Biochemist: Our target is a MobA-like NTP transferase domain-containing protein from Actinomycetaceae, possibly just one domain of it.

Its sequence: MTIEGVVILAGGTARRLGGISKPDLEVACRRLLDWQLDQVSRVAPEATVVVVAPPQVQVPAAVVRVLEDPPFGGPVAGFAAGLAALRRAGVTDGLIGLATCDAPLAPANYLGLVAALEPGLDGAAPTTAAEDGTFPQYALGVYRAGALGKILPENARNVSVKRTFSPAKLAFVPDVNRNCTDVDTWADVKTLEGLLKLH

The starting 83-residue minibinder: QPLTAAEKAAALQRKIEALRAEAAQYSSPQERLELFKRYFGIGDNPDYYDYYGPQFDAHEADEGLFDDLMAYAESYLEYYRQQ

Folding the sequences together gives this model.
Amino acid sequence: MTIEGVVILAGGTARRLGGISKPDLEVACRRLLDWQLDQVSRVAPEATVVVVAPPQVQVPAAVVRVLEDPPFGGPVAGFAAGLAALRRAGVTDGLIGLATCDAPLAPANYLGLVAALEPGLDGAAPTTAAEDGTFPQYALGVYRAGALGKILPENARNVSVKRTFSPAKLAFVPDVNRNCTDVDTWADVKTLEGLLKLH
Amino acid sequence: QPLTAAEKAAALQRKIEALRAEAAQYSSPQERLELFKRYFGIGDNPDYYDYYGPQFDAHEADEGLFDDLMAYAESYLEYYRQQ
């Protein structure tokens, strides 16, 4: 089983970091989106890549751009729009990786997630540890294409990621290398810069 | 019948114009945020805050927030027009 498609959510802002487009925020002289696209190209070089982002976000010519429709449907609607775009591009089988651009290193987990898949599972997702528990990162997981189509509701507007994905049969893999590190504050930027020096 | 991209753009343009006109009646960033959320059917789902950022959190509403949200809404016009 190989990763045939990847959907990247890149519609957010970084207002705590000066109100710029989050995918366009630069860390170590590269956009968050470009860091994530690079990670995807390393782990899934043959995958069709869809970026869910407004037109002002520049994407490479080989990348498919979409947005959720109607506007402001939320991240589940973004993933649904991305899956529809993958299907239009001929990706109807295999595995689909999900990502959000604020966690640019998260695709580095994909091959370990694929290795954790067993027959009968819908997919695999990383877990992160925090002070008050362990949290599934459903938006950074790998899913069977057919299962993802059943997980995402027909009406994906205003639904939560947790409620949408929690019924799925998933393997969970701890994010021991902190690849799920996300960027929302200047402290997070410094953390990510440190992780990028290790690679 | 599903709307065409041109029909979606026209409907969104009218929504943006109506929202801007009504929002002019308020001076509070928090009230303008709530008005924006009503026009676009945005609830209290914390995923909106996590995905679209702090613009959907009233605790972080400031003077420039409404203008930033309106600019983001206008990016959907450009998207529909490229269809």
């Amino acid at each position: 089983m190989t990763i045939e498609g990847v959907v990247i959510l890149a519609g957010g802002t970084a207002r705590r970091l000066g109100g710029i487009s989050k995918p366009d925020l630069e860390v170590a002289c590269r956009r968050l989106l470009d860091w994530q696209l690079d990670q995807v190209s390393r782990v899934a070089p043959e995958a069709t890549v869809v970026v869910v982002a407004p037109p002002q976000v520049q994407v490479p010519a080989a990348v498919v751009r979409v947005l959720e429709d109607p506007p402001f449907g939320g991240p589940v609607a973004g993933f649904a729009a991305g899956l529809a775009a993958l299907r239009r591009a001929g990706v109807t089988d295999g595995l689909i990786g999900l990502a959000t651009c604020d966690a640019p290193l998260a695709p580095a987990n994909y091959l370990g997630l694929v290795a954790a898949l067993e027959p009968g599972l819908d997919g695999a997702a990383p877990t992160t540890a925090a002070e008050d528990g362990t949290f599934p990162q459903y938006a950074l997981g790998v899913y069977r294409a057919g299962a993802l189509g059943k997980i995402l509701p027909e009406n994906a507007r205003n639904v939560s990621v947790k409620r949408t994905f929690s019924p799925a049969k998933l393997a969970f893999v701890p994010d021991v290398n902190r690849n799920c590190t996300d960027v929302d504050t200047w402290a997070d930027v410094k953390t990510l810069e440190g992780l990028l020096k290790l690679h | 019948q599903p709307l065409t991209a041109a029909e979606k753009a026209a409907a969104l343009q009218r929504k943006i114009e109506a929202l801007r006109a009504e929002a002019a009646q308020y001076s509070s960033p928090q009230e303008r945020l709530e008005l924006f959320k009503r026009y676009f059917g945005i609830g209290d789902n914390p995923d909106y805050y996590d995905y679209y950022g702090p613009q959907f959190d009233a605790h972080e509403a400031d003077e420039g927030l409404f203008d930033d949200l309106m600019a983001y809404a206008e990016s959907y016009l450009e998207y529909y027009r490229q269809q």

What is the site like?

Structural biologist: It is mostly loops, including target Gly11 to Arg16, Pro54 to Gln56, Leu67 to Gly74 and Arg157 to Ser160. The structures and binding effects are all computed, and would need confirming by experiment.

Biochemist: Binder Tyr48 hydrogen-bonds to target Phe72, Gly73 and Asn158, while binder Tyr51 and Tyr79 bond to the target backbone at Gly11 and Leu67. What do Y48F, Y51R and Y79L do together?

Structural biologist: They greatly impair predicted binding. Binder Arg51 pairs with target Glu68, but those hydrogen bonds vanish, and binder Leu79 covers less surface. No single swap can be blamed.

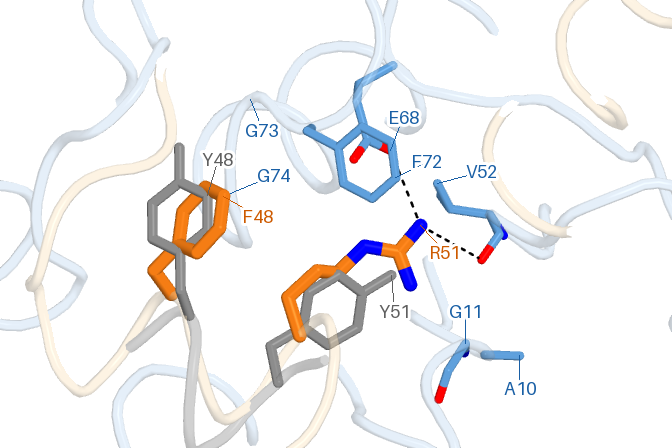
Y51R and Y48F near target Glu68 and Phe72, with old side chains gray, new ones orange and target residues blue. In every panel, a dashed line is a polar contact in that particular model; the text goes by what most predictions agree on, which may be fewer bonds.

Biochemist: Binder Lys8 forms a salt bridge with target Asp69. Which way does K8H move binding?

Structural biologist: Neither way appreciably, in the model. Histidine hardly reaches the aspartate, suggesting the bridge is dispensable.

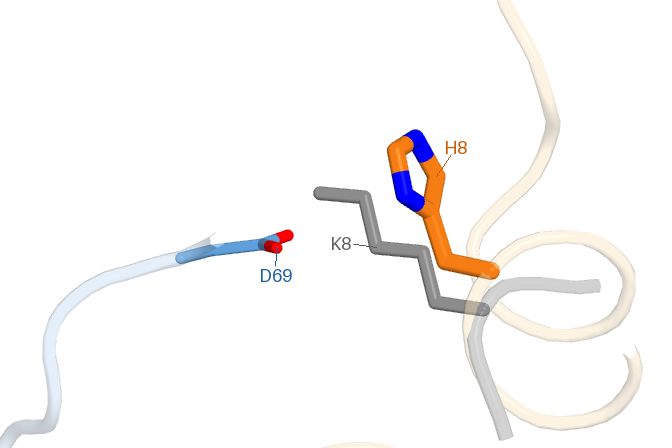
K8H beside target Asp69.

Biochemist: Binder Leu12 rests on target Pro71. Would L12E outcompete the template, our best design so far?

Structural biologist: No, it is predicted to lose. Glutamate keeps the contact, but its charge probably suits the nonpolar proline ring less well.

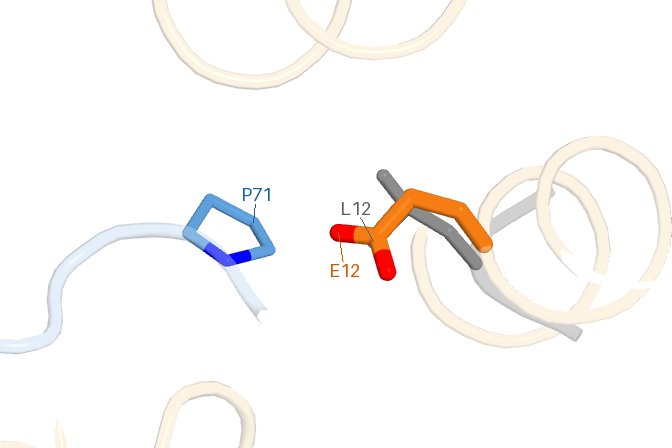
L12E beside target Pro71.

Biochemist: Binder Tyr48 lies along target Phe72 to Gly74 and Asn158. How does Y48F alone affect the favourability of binding?

Structural biologist: It goes up in the prediction, making this mutant the template. The ring loses its hydrogen bonds and only grazes target Phe72, so its contacts don't explain the gain. The earlier triple's loss probably involves its other swaps.

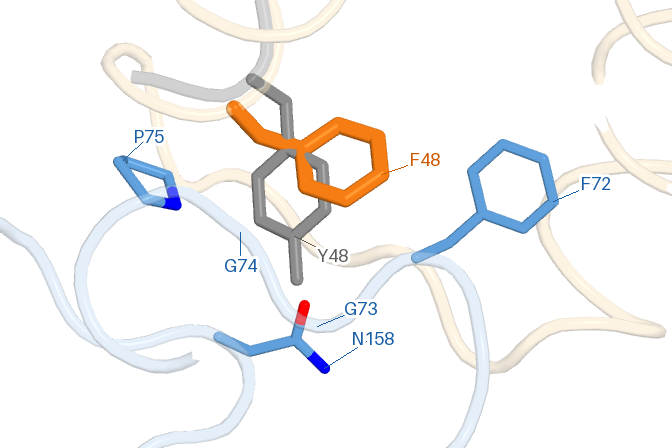
Y48F near target Phe72, Gly73 and Asn158.

Biochemist: Binder Gly41, in a loop, bonds through its backbone to target Asn158. What does G41Y do?

Structural biologist: It leaves predicted binding about unchanged, and the template stands. The backbone bond survives, and the ring adds no contact.

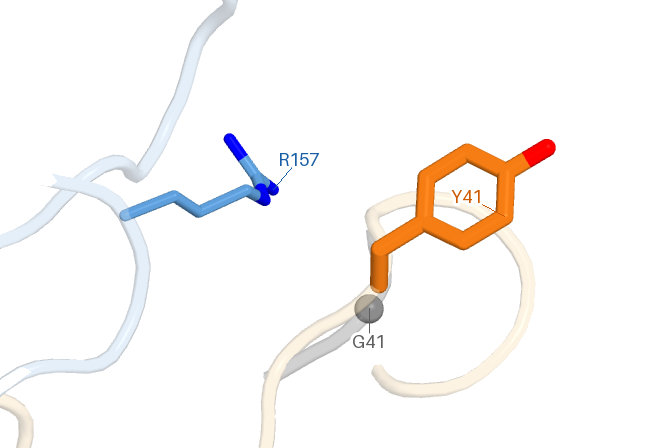
G41Y near target Arg157.

Biochemist: Binder Leu65, on helix 4, just brushes target Arg15. Does L65E shift binding up or down?

Structural biologist: No real shift is predicted. Glutamate settles against the arginine without a salt bridge, while binder Tyr76 releases target Phe72, perhaps cancelling any benefit.

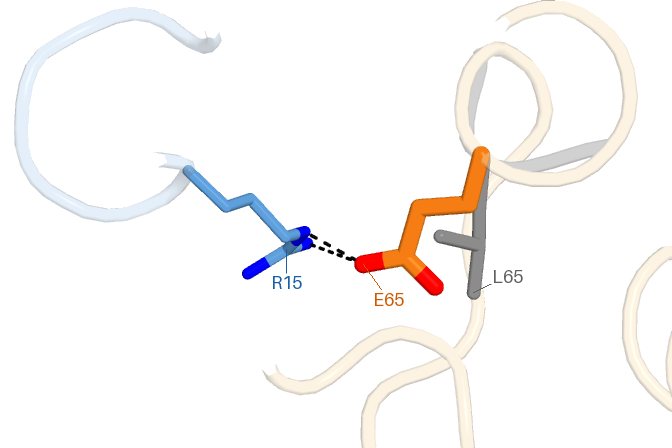
L65E beside target Arg15.

Biochemist: Binder Asn45 bonds to the backbone of target Val159; binder Ala73 and, faintly, Leu69 touch target Phe72. Would a mutant with N45E, L69V and A73S beat the template?

Structural biologist: Plausibly not; they look evenly matched in the model. Binder Glu45 trades the bond for contact with target Val159 and Ser160, possibly an even exchange. The other two keep similar contacts.

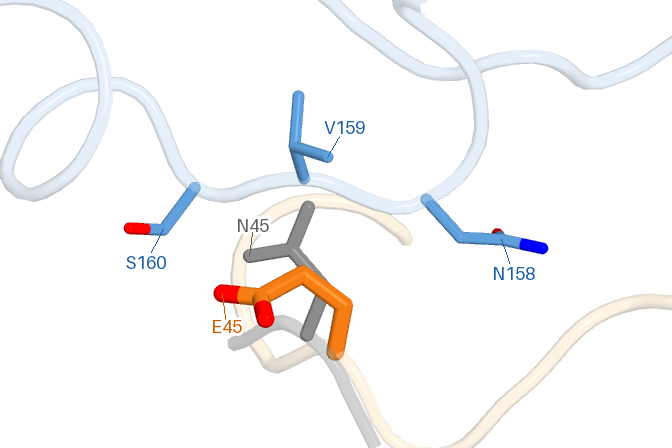
N45E near target Asn158, Val159 and Ser160.

Biochemist: Binder Asn45 also leans on target Asn158. Is binding more or less favourable with N45F?

Structural biologist: Far less, by prediction, and no reliable binding arrangement emerges. Since glutamate is tolerated in the previous mutant, this loop may accept polar side chains but not a bulky nonpolar ring.

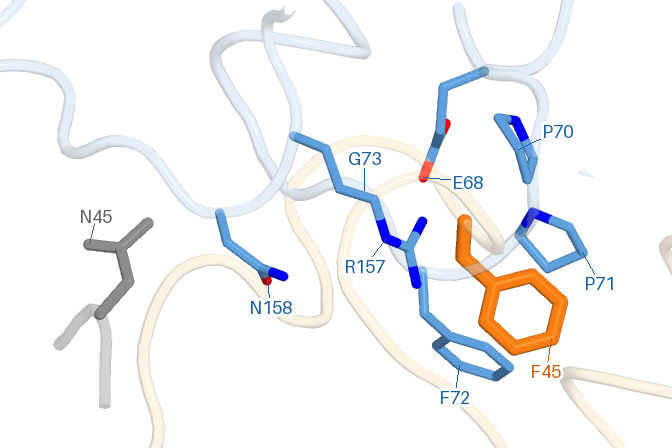
N45F laid onto the earlier design's pose, near target Phe72, Arg157 and Asn158.

Biochemist: Binder Phe40 and Tyr76 both contact target Pro71 and Phe72, while binder Glu60 has no steady partner. What is the effect of F40L, E60V and Y76R?

Structural biologist: They severely impair modelled binding, leaving the binder's placement uncertain. Losing both rings around that target loop is a plausible cause, though the swaps aren't separated.

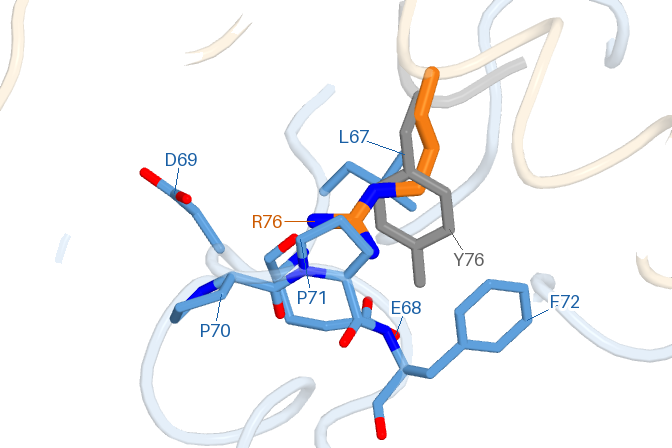
Y76R laid onto the earlier design's pose, beside target Leu67 to Phe72.

Biochemist: Binder Ala73 sits against target Phe72. Which direction does A73I take binding?

Structural biologist: Downward, in the prediction. Isoleucine also reaches target Pro71, but binder Leu12 and Phe40 lose that proline. With serine tolerated earlier, I suspect crowding.

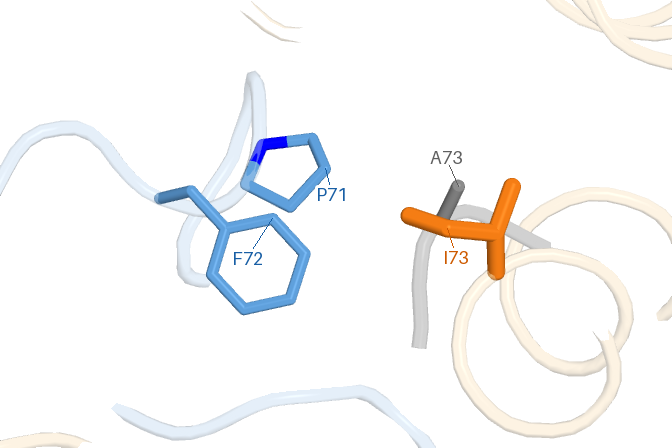
A73I beside target Pro71 and Phe72.

Biochemist: Binder Tyr72 bonds to the backbone of target Gly11 and touches target Pro54 and Phe72. Would Y72Q outcompete the template?

Structural biologist: No, it is expected to lose heavily. Glutamine keeps the latter contacts but loses target Gly11, probably lacking tyrosine's rigid reach.

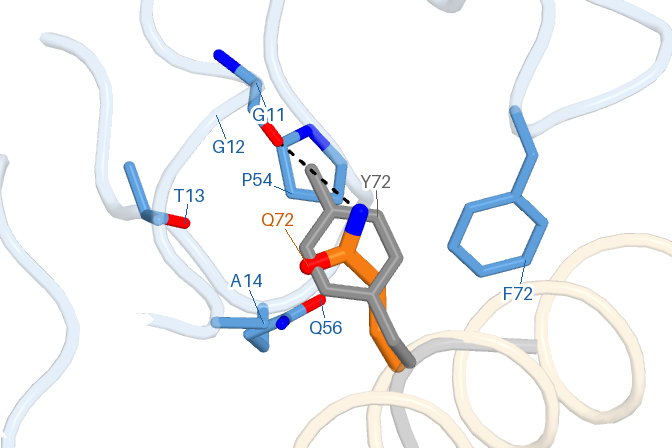
Y72Q near target Gly11, Pro54 and Phe72.

Biochemist: Binder Asp68 forms a salt bridge with target Arg15, and binder Glu78 and Gln82 touch target Pro55. How do D68N, E78K and Q82A affect favourability?

Structural biologist: Computed favourability drops sharply. Neutral binder Asn68 turns to target Gly19, and the other two positions disengage. Any of these losses could contribute.

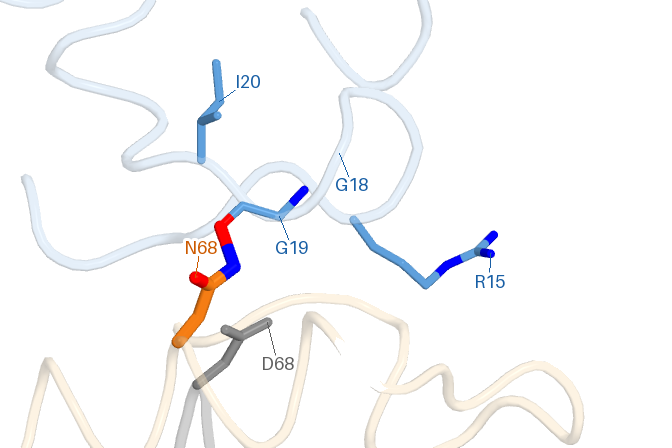
D68N near target Arg15 and Gly19.

Biochemist: Binder Pro54, in a loop, lies against target Arg15. What does P54Y do?

Structural biologist: It enhances predicted binding and joins Y48F in the template. Tyrosine spans target Thr13 and Arg15, while binder Phe48 gains target Gly73 and Asn158, and binder Tyr49 bonds to target Arg16. Broader coverage of these loops probably helps.

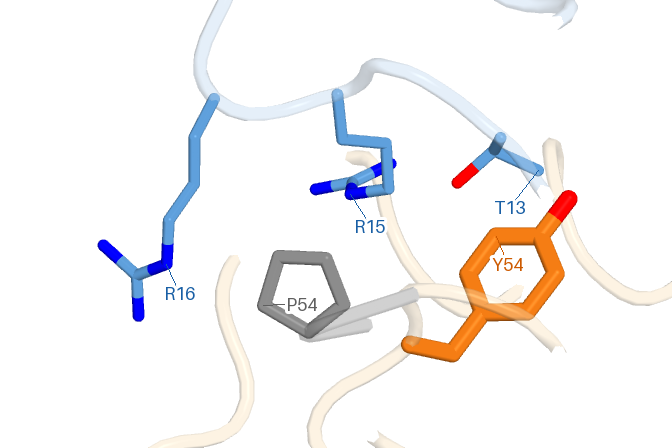
P54Y near target Thr13, Arg15 and Arg16.

Biochemist: Binder Phe36, Ile42 and Tyr52 all touch target Phe72, and the tyrosine hydrogen-bonds to target Thr13, Glu68, Gly73 and Gly74. Where does binding go with F36W, I42T and Y52F?

Structural biologist: Steeply downward, in the model. The binder shifts, its Phe52 makes none of those bonds, and its Thr42 scarcely makes contact. The missing hydroxyl is a suspect, but it isn't isolated here.

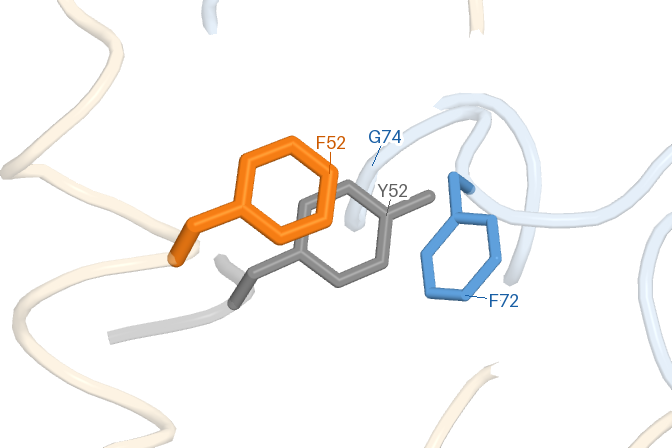
Y52F near target Phe72 and Gly74, with the old binder laid onto the new pose.

Biochemist: The template's Asp68 still pairs with target Arg15. Would D68L win in competition?

Structural biologist: No, it is predicted to lose. Leucine only skims target Arg15 and Gly19, and binder Tyr54 loses the arginine too. Together with the asparagine mutant, this suggests the negative charge matters.

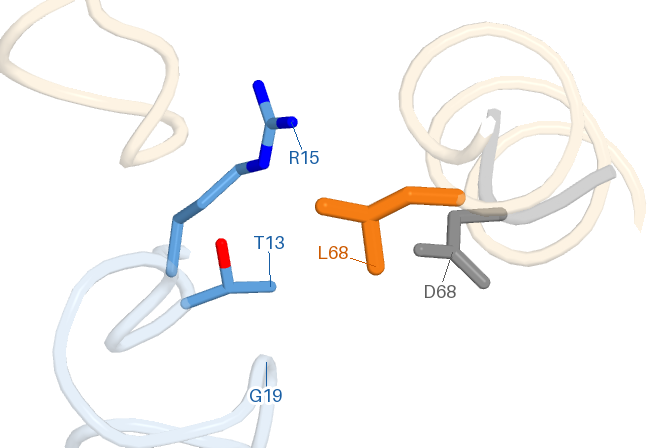
D68L near target Thr13, Arg15 and Gly19.

Biochemist: Binder Phe48 covers target Phe72 to Gly74 and Asn158; binder Tyr51 covers target Leu9, Gly11, Gly74 and Pro75; binder Ala73 grazes target Phe72. What happens to favourability with F48N, Y51A and A73P?

Structural biologist: It falls greatly in the prediction, with no dependable pose. Removing the rings could strip away packing, and proline could disrupt helix 4, but their shares are unknown.

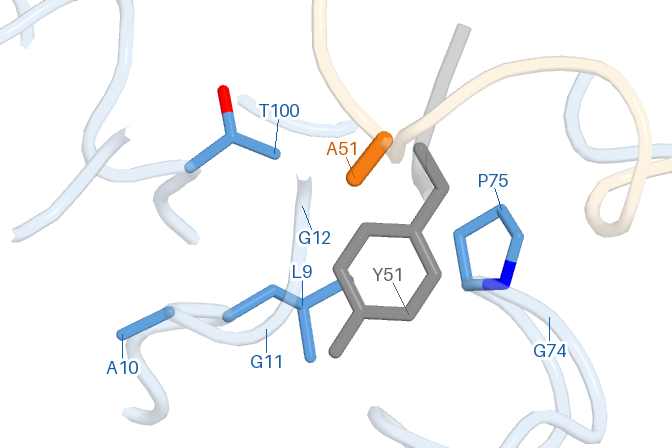
Y51A near target Leu9, Gly11, Gly74 and Pro75.

Biochemist: Binder Ile16 and Ala18, on helix 1, lack steady target contacts, and binder Gln55 hardly meets target Arg16. What do I16M, A18E and Q55N do?

Structural biologist: They enhance modelled binding, and all three enter the template. None holds a target contact. Binder Tyr76 gains a hydrogen bond to target Glu68, but the cause of the improvement remains unclear.

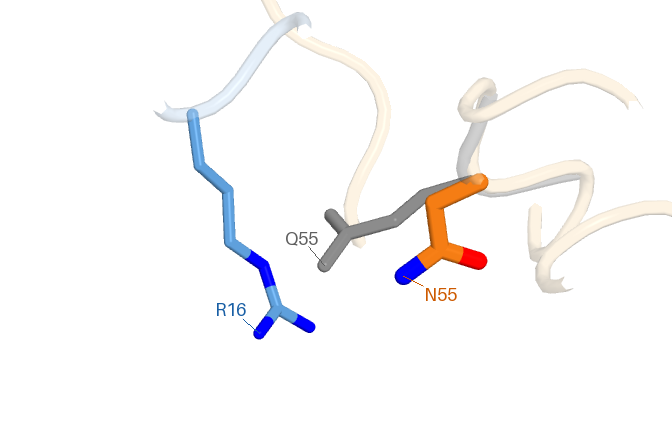
Q55N near target Arg16.

Biochemist: Binder Phe40, on helix 2, presses against target Pro71 and Phe72, and its backbone bonds to target Arg157. Which way does F40D send binding?

Structural biologist: Far downward, by prediction. Aspartate loses those contacts, and binder Asn45 and Asp47 lose their bonds to target Val159 and Val161. A small charged group probably cannot replace the ring on this nonpolar patch.

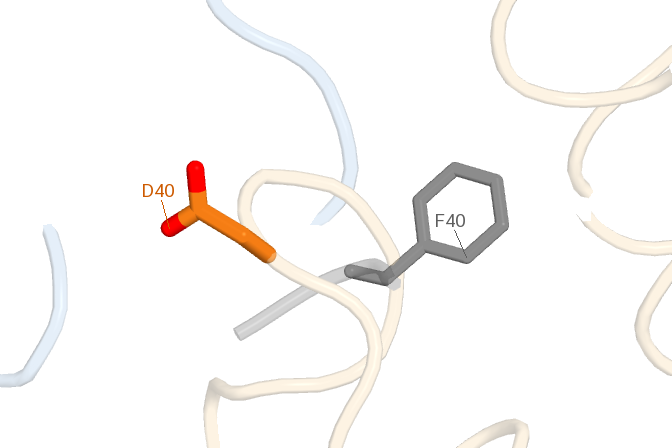
F40D, with the old binder laid onto the new pose.

Biochemist: Which design comes out best overall?

Structural biologist: The one carrying I16M, A18E, Y48F, P54Y and Q55N, predicted to bind far better than the start, with a confidently modelled interface.

Its sequence: QPLTAAEKAAALQRKMEELRAEAAQYSSPQERLELFKRYFGIGDNPDFYDYYGYNFDAHEADEGLFDDLMAYAESYLEYYRQQ

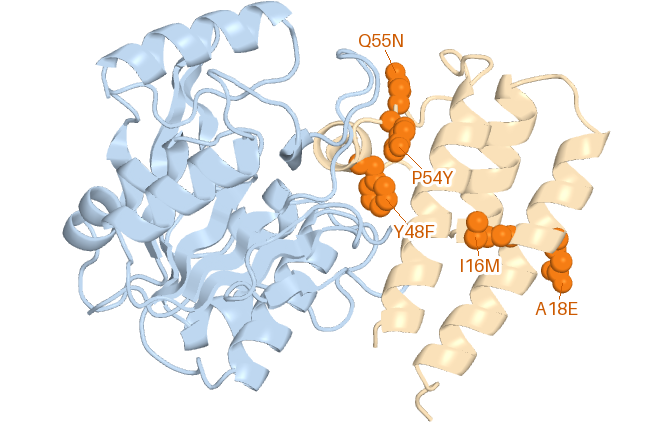
The final complex, with the target pale blue, the binder pale orange and side chains that differ from the start as orange spheres.

Biochemist: So what does this target want from a binder?

Structural biologist: The predictions favor aromatic rings against its loops. On the binder, that means Phe40 over target Pro71 and Phe72, phenylalanine rather than tyrosine at 48, Tyr54 across target Thr13 and Arg15, and Tyr72 reaching target Gly11. Binder Tyr51, Tyr52, Tyr76 and Tyr79 also appear to carry the interface, though that evidence comes from combined swaps. Binder position 68 favors an acid facing target Arg15, while binder positions 8, 41 and 65 tolerate the swaps tried. The predictions argue against acids at binder 12 or 40, a bulky ring at 45, a large side chain at 73, and losing the charge at 68.